Side-chain replacements in a minibinder against a Bacteroidia C_GCAxxG_C_C family protein

The target is a C_GCAxxG_C_C family protein from Bacteroidia, possibly a single domain of it.

Target sequence: MKKVDESLSLFKSGNSCAQSILMPFGKEYFKNPEDSARLAAGFEAGIAFKGEVCGAVSGAVMAIGLKYGHSNPSEELSKEQLYKLTKEYLTTFESKCGSTVCNKLLNVDISTQEGIDHAISNNLFDKVCTNAIKTSAEILDGIFENNKEI

Starting minibinder sequence: GERRIIKSMRLYIPNEDGSHLIYNAQVAEVDGRYYFVLSGMDGSALIIELRNPEDVREAMRLIRRAMRRMPSEENRERAREVLRALRRVERELQ

Folding the sequences together gives this model.
């Protein structure tokens, strides 16, 4: 199964946007793969429904960090590659989706019941968030394919 | 005990007052016993043990009633996946 398809299936099954990205793209870096889901859990709906950074974006940034991230601040080359790839991801996502912010992508305030009701009544989670997840996963696939060096 | 997830789906279910909650609907097995679980994002949960076919039919009626008020065909399709899983459990309990 392509990781993009896995991400979409995970969202359909009730996982958050962040879990839906991090689980397929990040689980191999965990001794216990279910810890990828635990790590991502709080990033749902723009960080615990605050409408901040989109969970599909947060999940992707974490996945990039797992593959290319530095664990020692003296690793200057790893920091350069990490920031370059993270910025490439963010720029590409923003270009394709319009924003990295959950509230802006949905055009509602998801931190309120009124915003949640509007999003549900207009099928915004299925339309907007599914597209964000698909786009995020596709960008990650491209980045990971083009930067296979460890 | 160990939980086996037979089916898990995101569902948007309207409350009686017209507001909506986001639910994770699951059909699960724990140590040979079957459960239907609705977990709401507000922290609410409904857990029904499916001991016999009648328990399963009651869970199915809950889902079917909610489907009449669901906001989209995509949401109803996910509900149908839950119904199919419930029917499989019903057959195993007969």
């Amino acid at each position: 199964m392509k990781k993009v398809d896995e991400s979409l299936s995970l969202f359909k099954s009730g996982n958050s946007c962040a879990q839906s990205i991090l689980m397929p793209f990040g689980k191999e870096y965990f001794k216990n793969p279910e810890d990828s889901a635990r790590l991502a859990a709080g990033f749902e709906a723009g960080i615990a429904f605050k409408g901040e950074v989109c969970g599909a974006v947060s999940g992707a940034v974490m996945a990039i960090g797992l593959k290319y991230g530095h664990s020692n601040p003296s690793e200057e080359l790893s920091k350069e590659q990490l920031y370059k790839l993270t910025k490439e991801y963010l720029t590409t996502f923003e270009s394709k989706c319009g924003s990295t912010v959950c509230n802006k992508l949905l055009n509602v305030d998801i931190s309120t019941q009124e915003g949640i009701d509007h999003a549900i009544s207009n099928n915004l989670f299925d339309k907007v968030c599914t597209n964000a997840i698909k786009t995020s996963a596709e960008i990650l696939d491209g980045i990971f394919e083009n930067n296979k060096e460890i | 005990g160990e939980r086996r997830i037979i089916k898990s789906m995101r569902l948007y279910i309207p409350n009686e007052d017209g507001s909506h909650l986001i639910y994770n609907a699951q059909v699960a097995e724990v140590d040979g016993r079957y459960y239907f679980v609705l977990s709401g994002m507000d922290g609410s949960a409904l857990i029904i043990e499916l001991r016999n076919p009648e328990d399963v039919r009651e869970a199915m009626r809950l889902i079917r009633r909610a489907m009449r008020r669901m906001p989209s065909e995509e949401n109803r399709e996910r509900a149908r996946e839950v119904l199919r899983a419930l029917r499989r459990v019903e057959r195993e309990l007969q």

All structures and effects on binding described here are computed, and none has been measured.

Round 1 makes the replacements Y12S, E74D and R78L in the starting binder, and together they are expected to hurt binding severely. In the parent sequence, Tyr12 on the first strand rests against the target's Ile120 and Phe125. On the binder's second helix, Glu74 hydrogen-bonds to target Asn123, while Arg78 lies against target Lys12 and forms a salt bridge with Asp126. The variant cannot be placed reliably on the target. Losing both an aromatic ring and a charge pair is a plausible cause, although their shares cannot be separated.

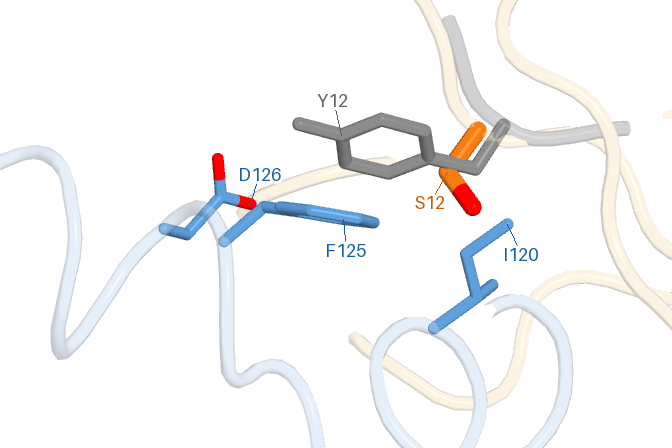
Y12S, laid onto the earlier design's pose beside target Ile120, Phe125 and Asp126, with the old side chain in gray, the new one in orange and target residues in blue. Here and below, any dashes link polar atoms that lie close in one sampled model; the discussion ignores those that don't recur across predictions.

Round 2 combines Y12F, I22L and P71E, which are expected to hurt. In the parent, Ile22 on the second strand meets the target's Phe49 and Phe125, and the loop residue Pro71 joins Tyr12 against target Ile120. The replacements remove a hydroxyl, shift a side-chain branch and put a charge beside this nonpolar patch. The resulting binding mode is uncertain, leaving no new contacts to interpret.

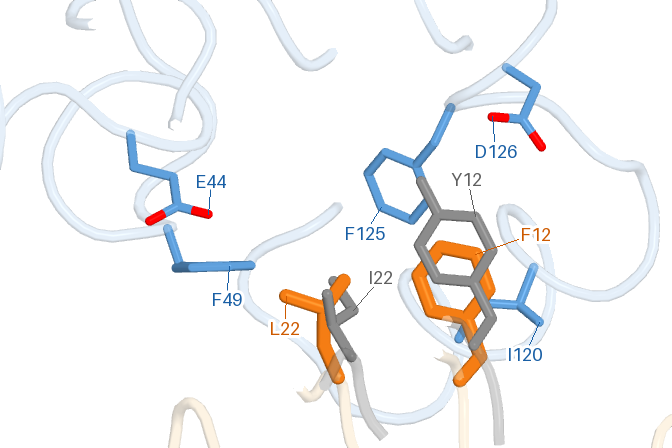
Y12F and I22L, shown with target Glu44, Phe49, Ile120, Phe125 and Asp126.

Round 3 tests H20K alone, and it is expected to help. His20, on the second strand, hydrogen-bonds through its backbone to the target's Gln113 and Asp117, makes a further hydrogen bond to Asp117 and touches Ile120. Lys20 keeps the backbone bonds and lies along both Asp117 and Ile120. Lysine may suit this spot because its hydrocarbon stem can cover the isoleucine while its positive charge sits near an acidic residue. Elsewhere, binder Tyr12 gains a hydrogen bond to target Asp126, and Glu74 loses its bond to Asn123. H20K is carried forward.

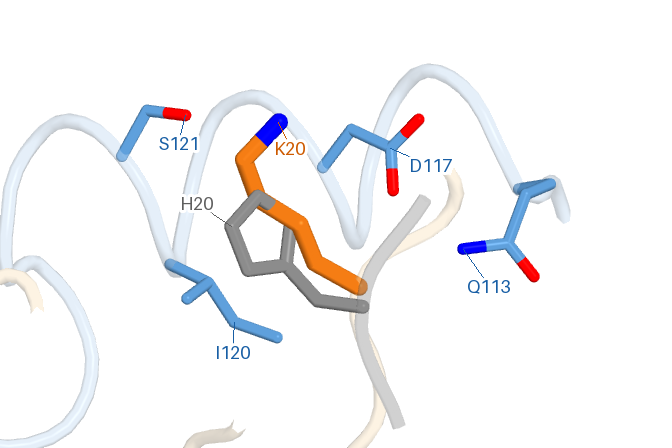
H20K, shown with target Gln113, Asp117, Ile120 and Ser121.

In round 4, the pair S19R and P71E is expected to help as well. Arg19, on the second strand, contacts the target's Gln113 as the serine did. Glu71 only grazes Ile120 and Ser121, giving up the proline's closer contact with Ile120. On the first strand, binder Ser8 settles against target Ser13, while Met9 loses a backbone hydrogen bond to it. These small shifts do not clearly explain the gain, which cannot be assigned to either replacement. Both enter the parent sequence.

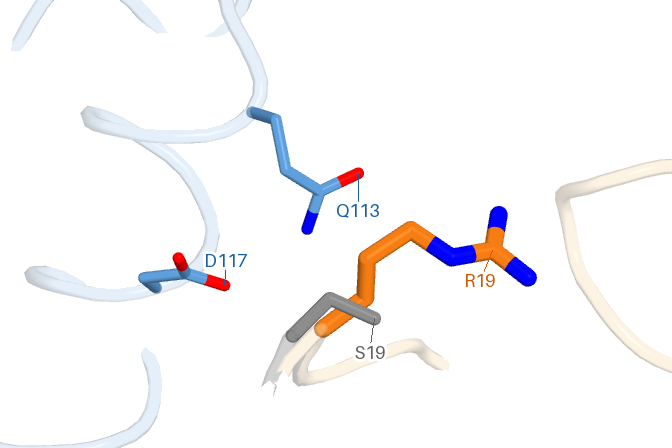
S19R, shown with target Gln113 and Asp117.

Round 5 introduces R10K, I22F and R78A, a set expected to hurt greatly. The parent's Arg10, on the first strand, hydrogen-bonds to the backbone of target Phe11 and Asn15, lies over Phe11 and Gly14, and pairs its own backbone with that of Lys12. Lysine keeps the charge but lacks the broad guanidinium group that can bridge several acceptors. Phe22 adds bulk beside the target's Phe49 and Phe125, and Ala78 cannot form the salt bridge to Asp126. Any of these could explain why no dependable complex is modelled.

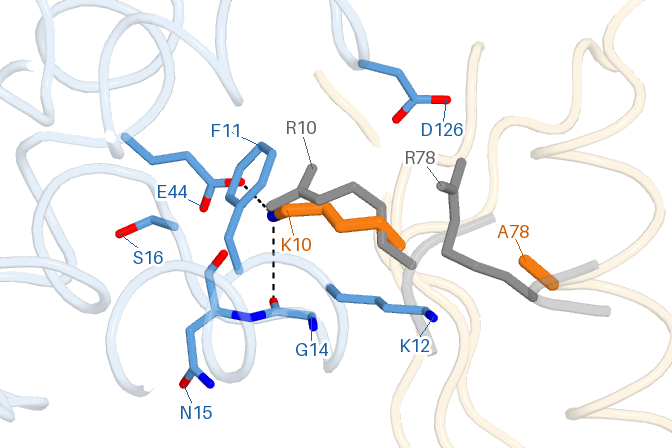
R10K and R78A, shown with target Phe11, Lys12, Gly14, Asn15, Ser16, Glu44 and Asp126.

Round 6 brings M9H, E74R and R78Y, and again they are expected to hurt badly. In the parent sequence, Met9 and Arg78 both lean on the target's Lys12, whereas Glu74 now only brushes Asn123 and Asp126. The variant has no trustworthy placement. A new arginine at binder position 74 might seem a substitute partner for Asp126, but it does not rescue this combination.

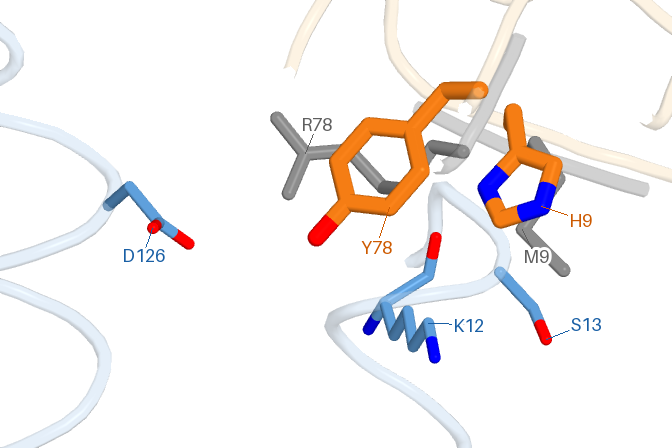
M9H and R78Y, shown with target Lys12, Ser13 and Asp126.

With K20M, E74K and R78Q, round 7 is expected to hurt by a wide margin. The parent's Lys20 by now also hydrogen-bonds to target Ser121, which methionine is poorly equipped to do. Glutamine at position 78 is polar but cannot make a salt bridge with target Asp126, and a positive charge at 74 once more fails to compensate. The model gives no firm orientation, so these explanations remain inferences.

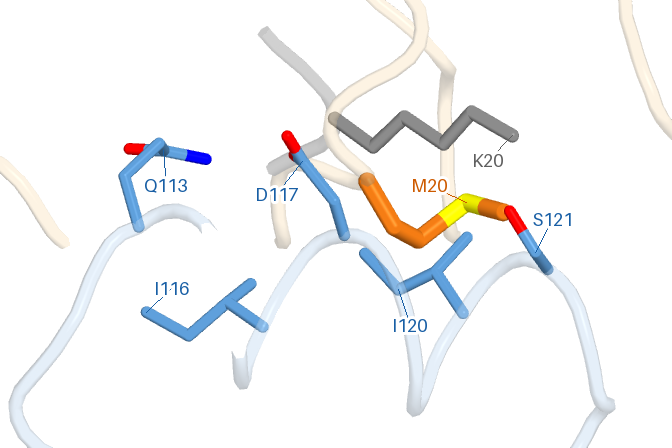
K20M, laid onto the earlier design's pose beside target Gln113, Ile116, Asp117, Ile120 and Ser121.

Round 8 makes the single replacement S72D, which is expected to hurt sharply. Ser72 sits in a binder loop at the margin of the interface, making only slight contact with the target's Asn123 and Asp126, yet the variant no longer docks convincingly. Aspartate would bring a negative charge near both target Asp126 and binder Glu74, so repulsion is a reasonable explanation, as is a disturbed loop. A residue that contributes little contact can still be sensitive to replacement.

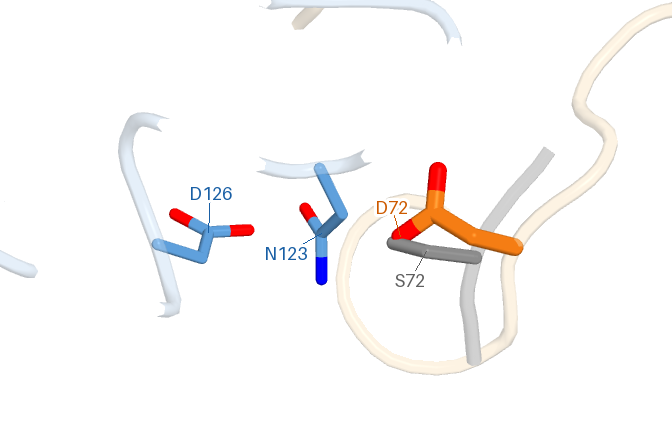
S72D, shown with target Asn123 and Asp126.

Round 9 tries R78V by itself, and this too is expected to hurt heavily. Valine is too short to reproduce the arginine's reach along target Lys12, has no charge to offer Asp126, and is a relatively poor helix former. No reliable binding mode remains. This round isolates position 78 and suggests that losing Arg78 also contributes in rounds 1, 5, 6 and 7, where leucine, alanine, tyrosine and glutamine take its place.

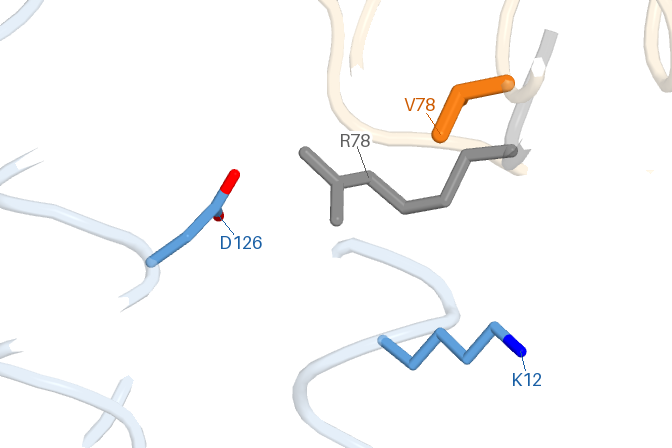
R78V, shown with target Lys12 and Asp126.

In round 10, L21M, N24Q and M41A are together expected to help. On the second strand, Asn24 scarcely reaches the target's Ser13 and Gly14, whereas Gln24, one carbon longer, hydrogen-bonds to the Ser13 backbone and rests on Gly14. Met21 stays peripheral, like the leucine before it. In a binder loop, Ala41 keeps the contact with target Phe49 but gives up the methionine's contact with Ile116.

Other parts of the interface gain contacts. Binder Met9 recovers its backbone bond to target Ser13, Tyr12 fits more closely against Asp126, and Arg19 gains a hydrogen bond to Gln113. The glutamine's reach is an attractive explanation, but the smaller residue at 41 may also let the binder seat differently, and neither is tested alone. All three replacements are retained.

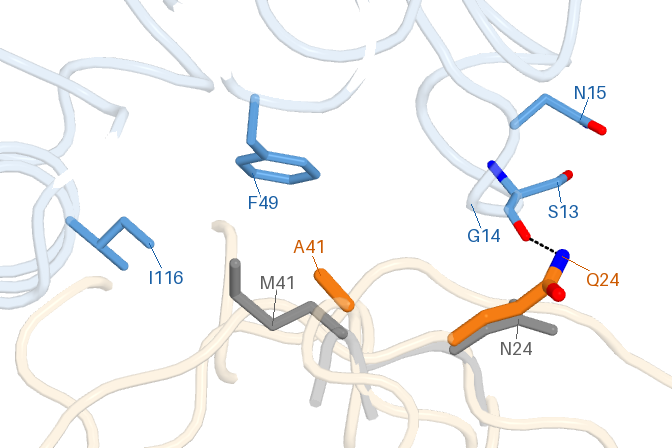
N24Q and M41A, shown with target Ser13, Gly14, Asn15, Phe49 and Ile116.

Round 11 examines E71I, which is expected to leave binding essentially unchanged. Glu71 makes only glancing contact with the target's Ser121, while Ile71 lies against both Ile120 and Ser121. At the same time, binder Tyr12 loses its hydrogen bond to target Asp126, which may offset the added nonpolar contact. The parent sequence keeps Glu71.

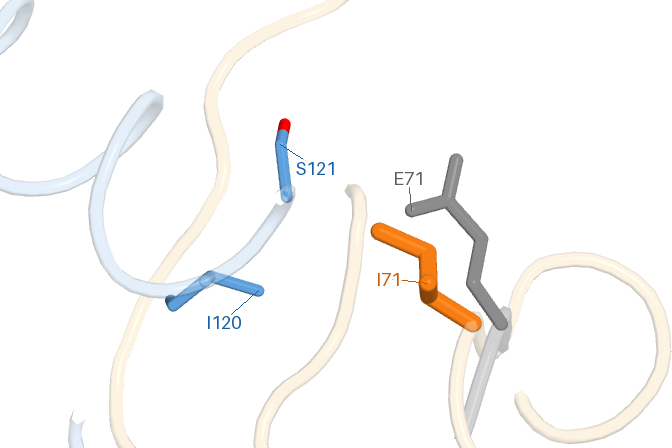
E71I, shown with target Ile120 and Ser121.

Round 12 pairs M9K with Y12F and is expected to hurt markedly. The parent's Met9 lies against target Lys12, so a lysine here would bring like charges together. Phe12 retains the ring that meets the target's Ile120 and Phe125 but lacks the hydroxyl that bonds to Asp126. The variant's position on the target is unresolved, and either replacement could be responsible.

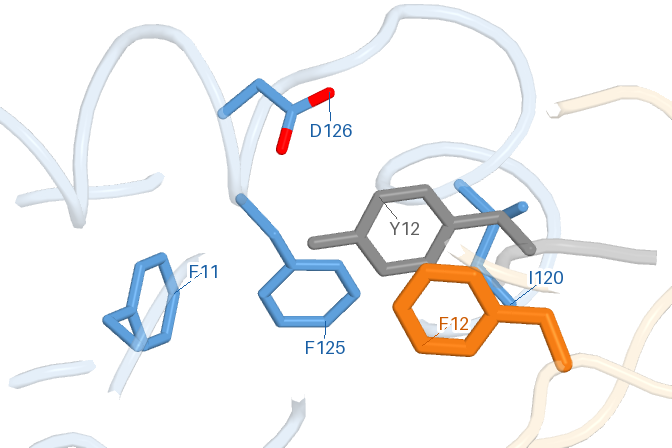
Y12F, shown with target Phe11, Ile120, Phe125 and Asp126.

Round 13 repeats Y12F, this time with E71D, and the two are expected to hurt substantially. Phe12 still sits on the target's Ile120 and Phe125 but loses both the hydrogen bond and the close contact with Asp126. Asp71, like the glutamate, hardly meets Ser121, and binder Arg19 loses its hydrogen bond to target Gln113. The missing hydroxyl is a likely contributor. However, the same bond to Asp126 disappears in round 11 without a net cost, so that bond alone may not account for the drop.

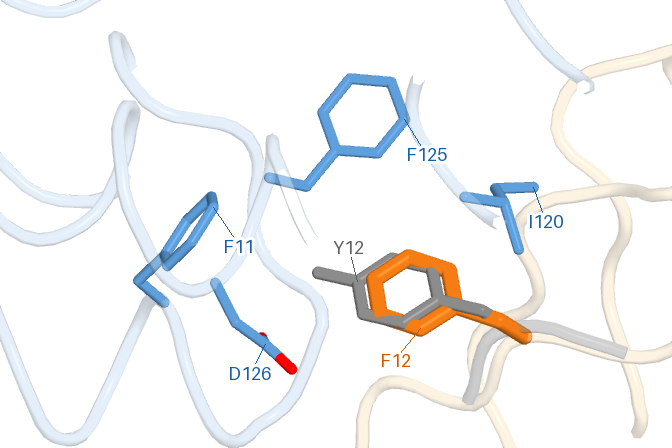
Y12F, shown with the target's Phe11, Ile120, Phe125 and Asp126.

For round 14 the replacements are K20R and E71P, expected to hurt considerably. Arg20 reproduces the lysine's contacts with target Gln113, Asp117, Ile120 and Ser121, and Pro71 regains its original contact with Ile120. The only evident loss is the hydrogen bond from binder Arg19 to target Gln113. The contacts offer little explanation for so large an effect.

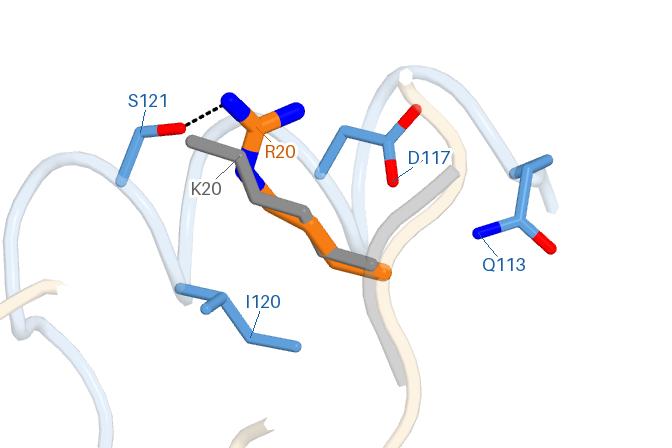
K20R, shown with target Gln113, Asp117, Ile120 and Ser121.

Round 15 alters three consecutive residues of the second strand with K20F, M21Q and I22L, which are expected to hurt strongly. Phe20 keeps the backbone bonds and the contact with target Ile120, but no longer lies along Asp117 or bonds to Ser121. Gln21 remains marginal, Leu22 meets Phe49 and Phe125 as isoleucine does, and binder Arg19 again loses its bond to Gln113. A neutral ring probably suits the polar surroundings of position 20 less well than lysine, though the other replacements may contribute.

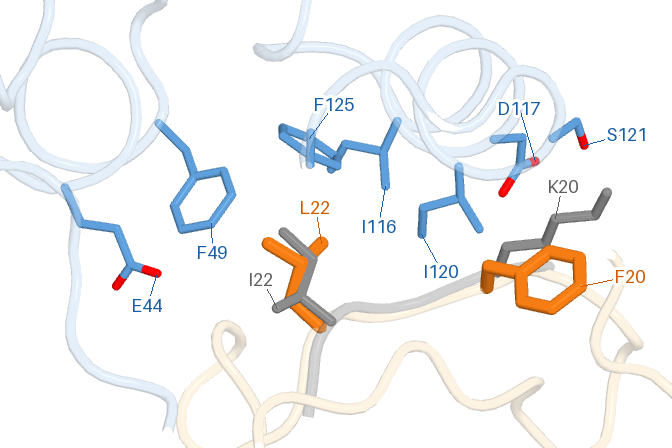
K20F and I22L, shown with target Glu44, Phe49, Ile116, Asp117, Ile120, Ser121 and Phe125.

In round 16, R10W, E71H and S72L are expected to hurt severely. Tryptophan is bulky and is unlikely to reproduce the hydrogen bonds from Arg10 to the backbone of target Phe11 and Asn15. His71 and Leu72 alter a loop that lightly touches the target's Ser121, Asn123 and Asp126. No credible complex emerges to distinguish these effects.

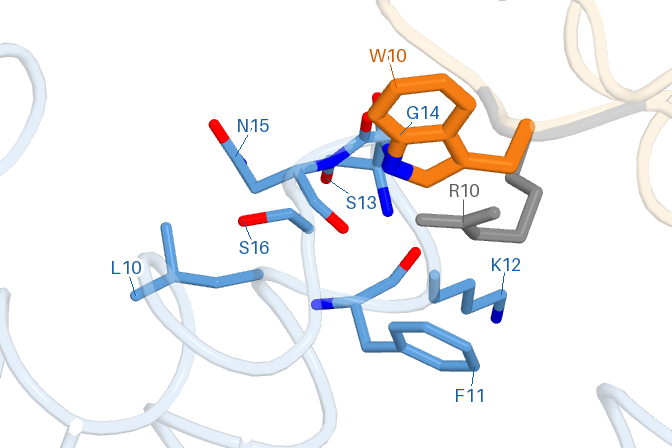
R10W, laid onto the earlier design's pose beside target Leu10, Phe11, Lys12, Ser13, Gly14, Asn15 and Ser16.

The best design overall is that of round 10, carrying S19R, H20K, L21M, N24Q, M41A and P71E. It is predicted to bind far better than the starting design, and its interface is modelled with confidence.

Final minibinder sequence: GERRIIKSMRLYIPNEDGRKMIYQAQVAEVDGRYYFVLSGADGSALIIELRNPEDVREAMRLIRRAMRRMESEENRERAREVLRALRRVERELQ

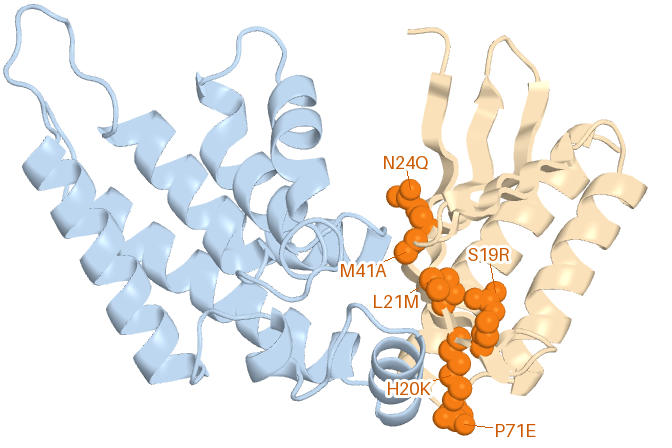
The whole final complex, with the target in pale blue, the binder in pale orange and the side chains that differ from the start as orange spheres.

The predictions favor a binder that meets the target's backbone from Phe11 to Asn15 with hydrogen bonds, supplied by binder Ser8, Met9, Arg10 and Gln24. They favor nonpolar cover for target Phe49, Ile120 and Phe125, provided by Tyr12 and Ile22 with a small residue at 41, and a tyrosine hydroxyl directed toward Asp126. Long, positively charged side chains complete the interface: Arg78 pairs with target Asp126, Lys20 lies along Asp117 and Ile120, and Arg19 reaches Gln113. Of these preferences, Arg78 and Lys20 have the support of single replacements, while the others rest on combinations and modelled contacts.

The predictions most clearly disfavor losing Arg78 and placing aspartate at binder position 72, near target Asp126. Less directly, they argue against replacing Met9, Arg10, Tyr12, Lys20 or Ile22, even with similar residues. Position 71 accepts either glutamate or isoleucine, and extra nonpolar contact there brings no predicted gain.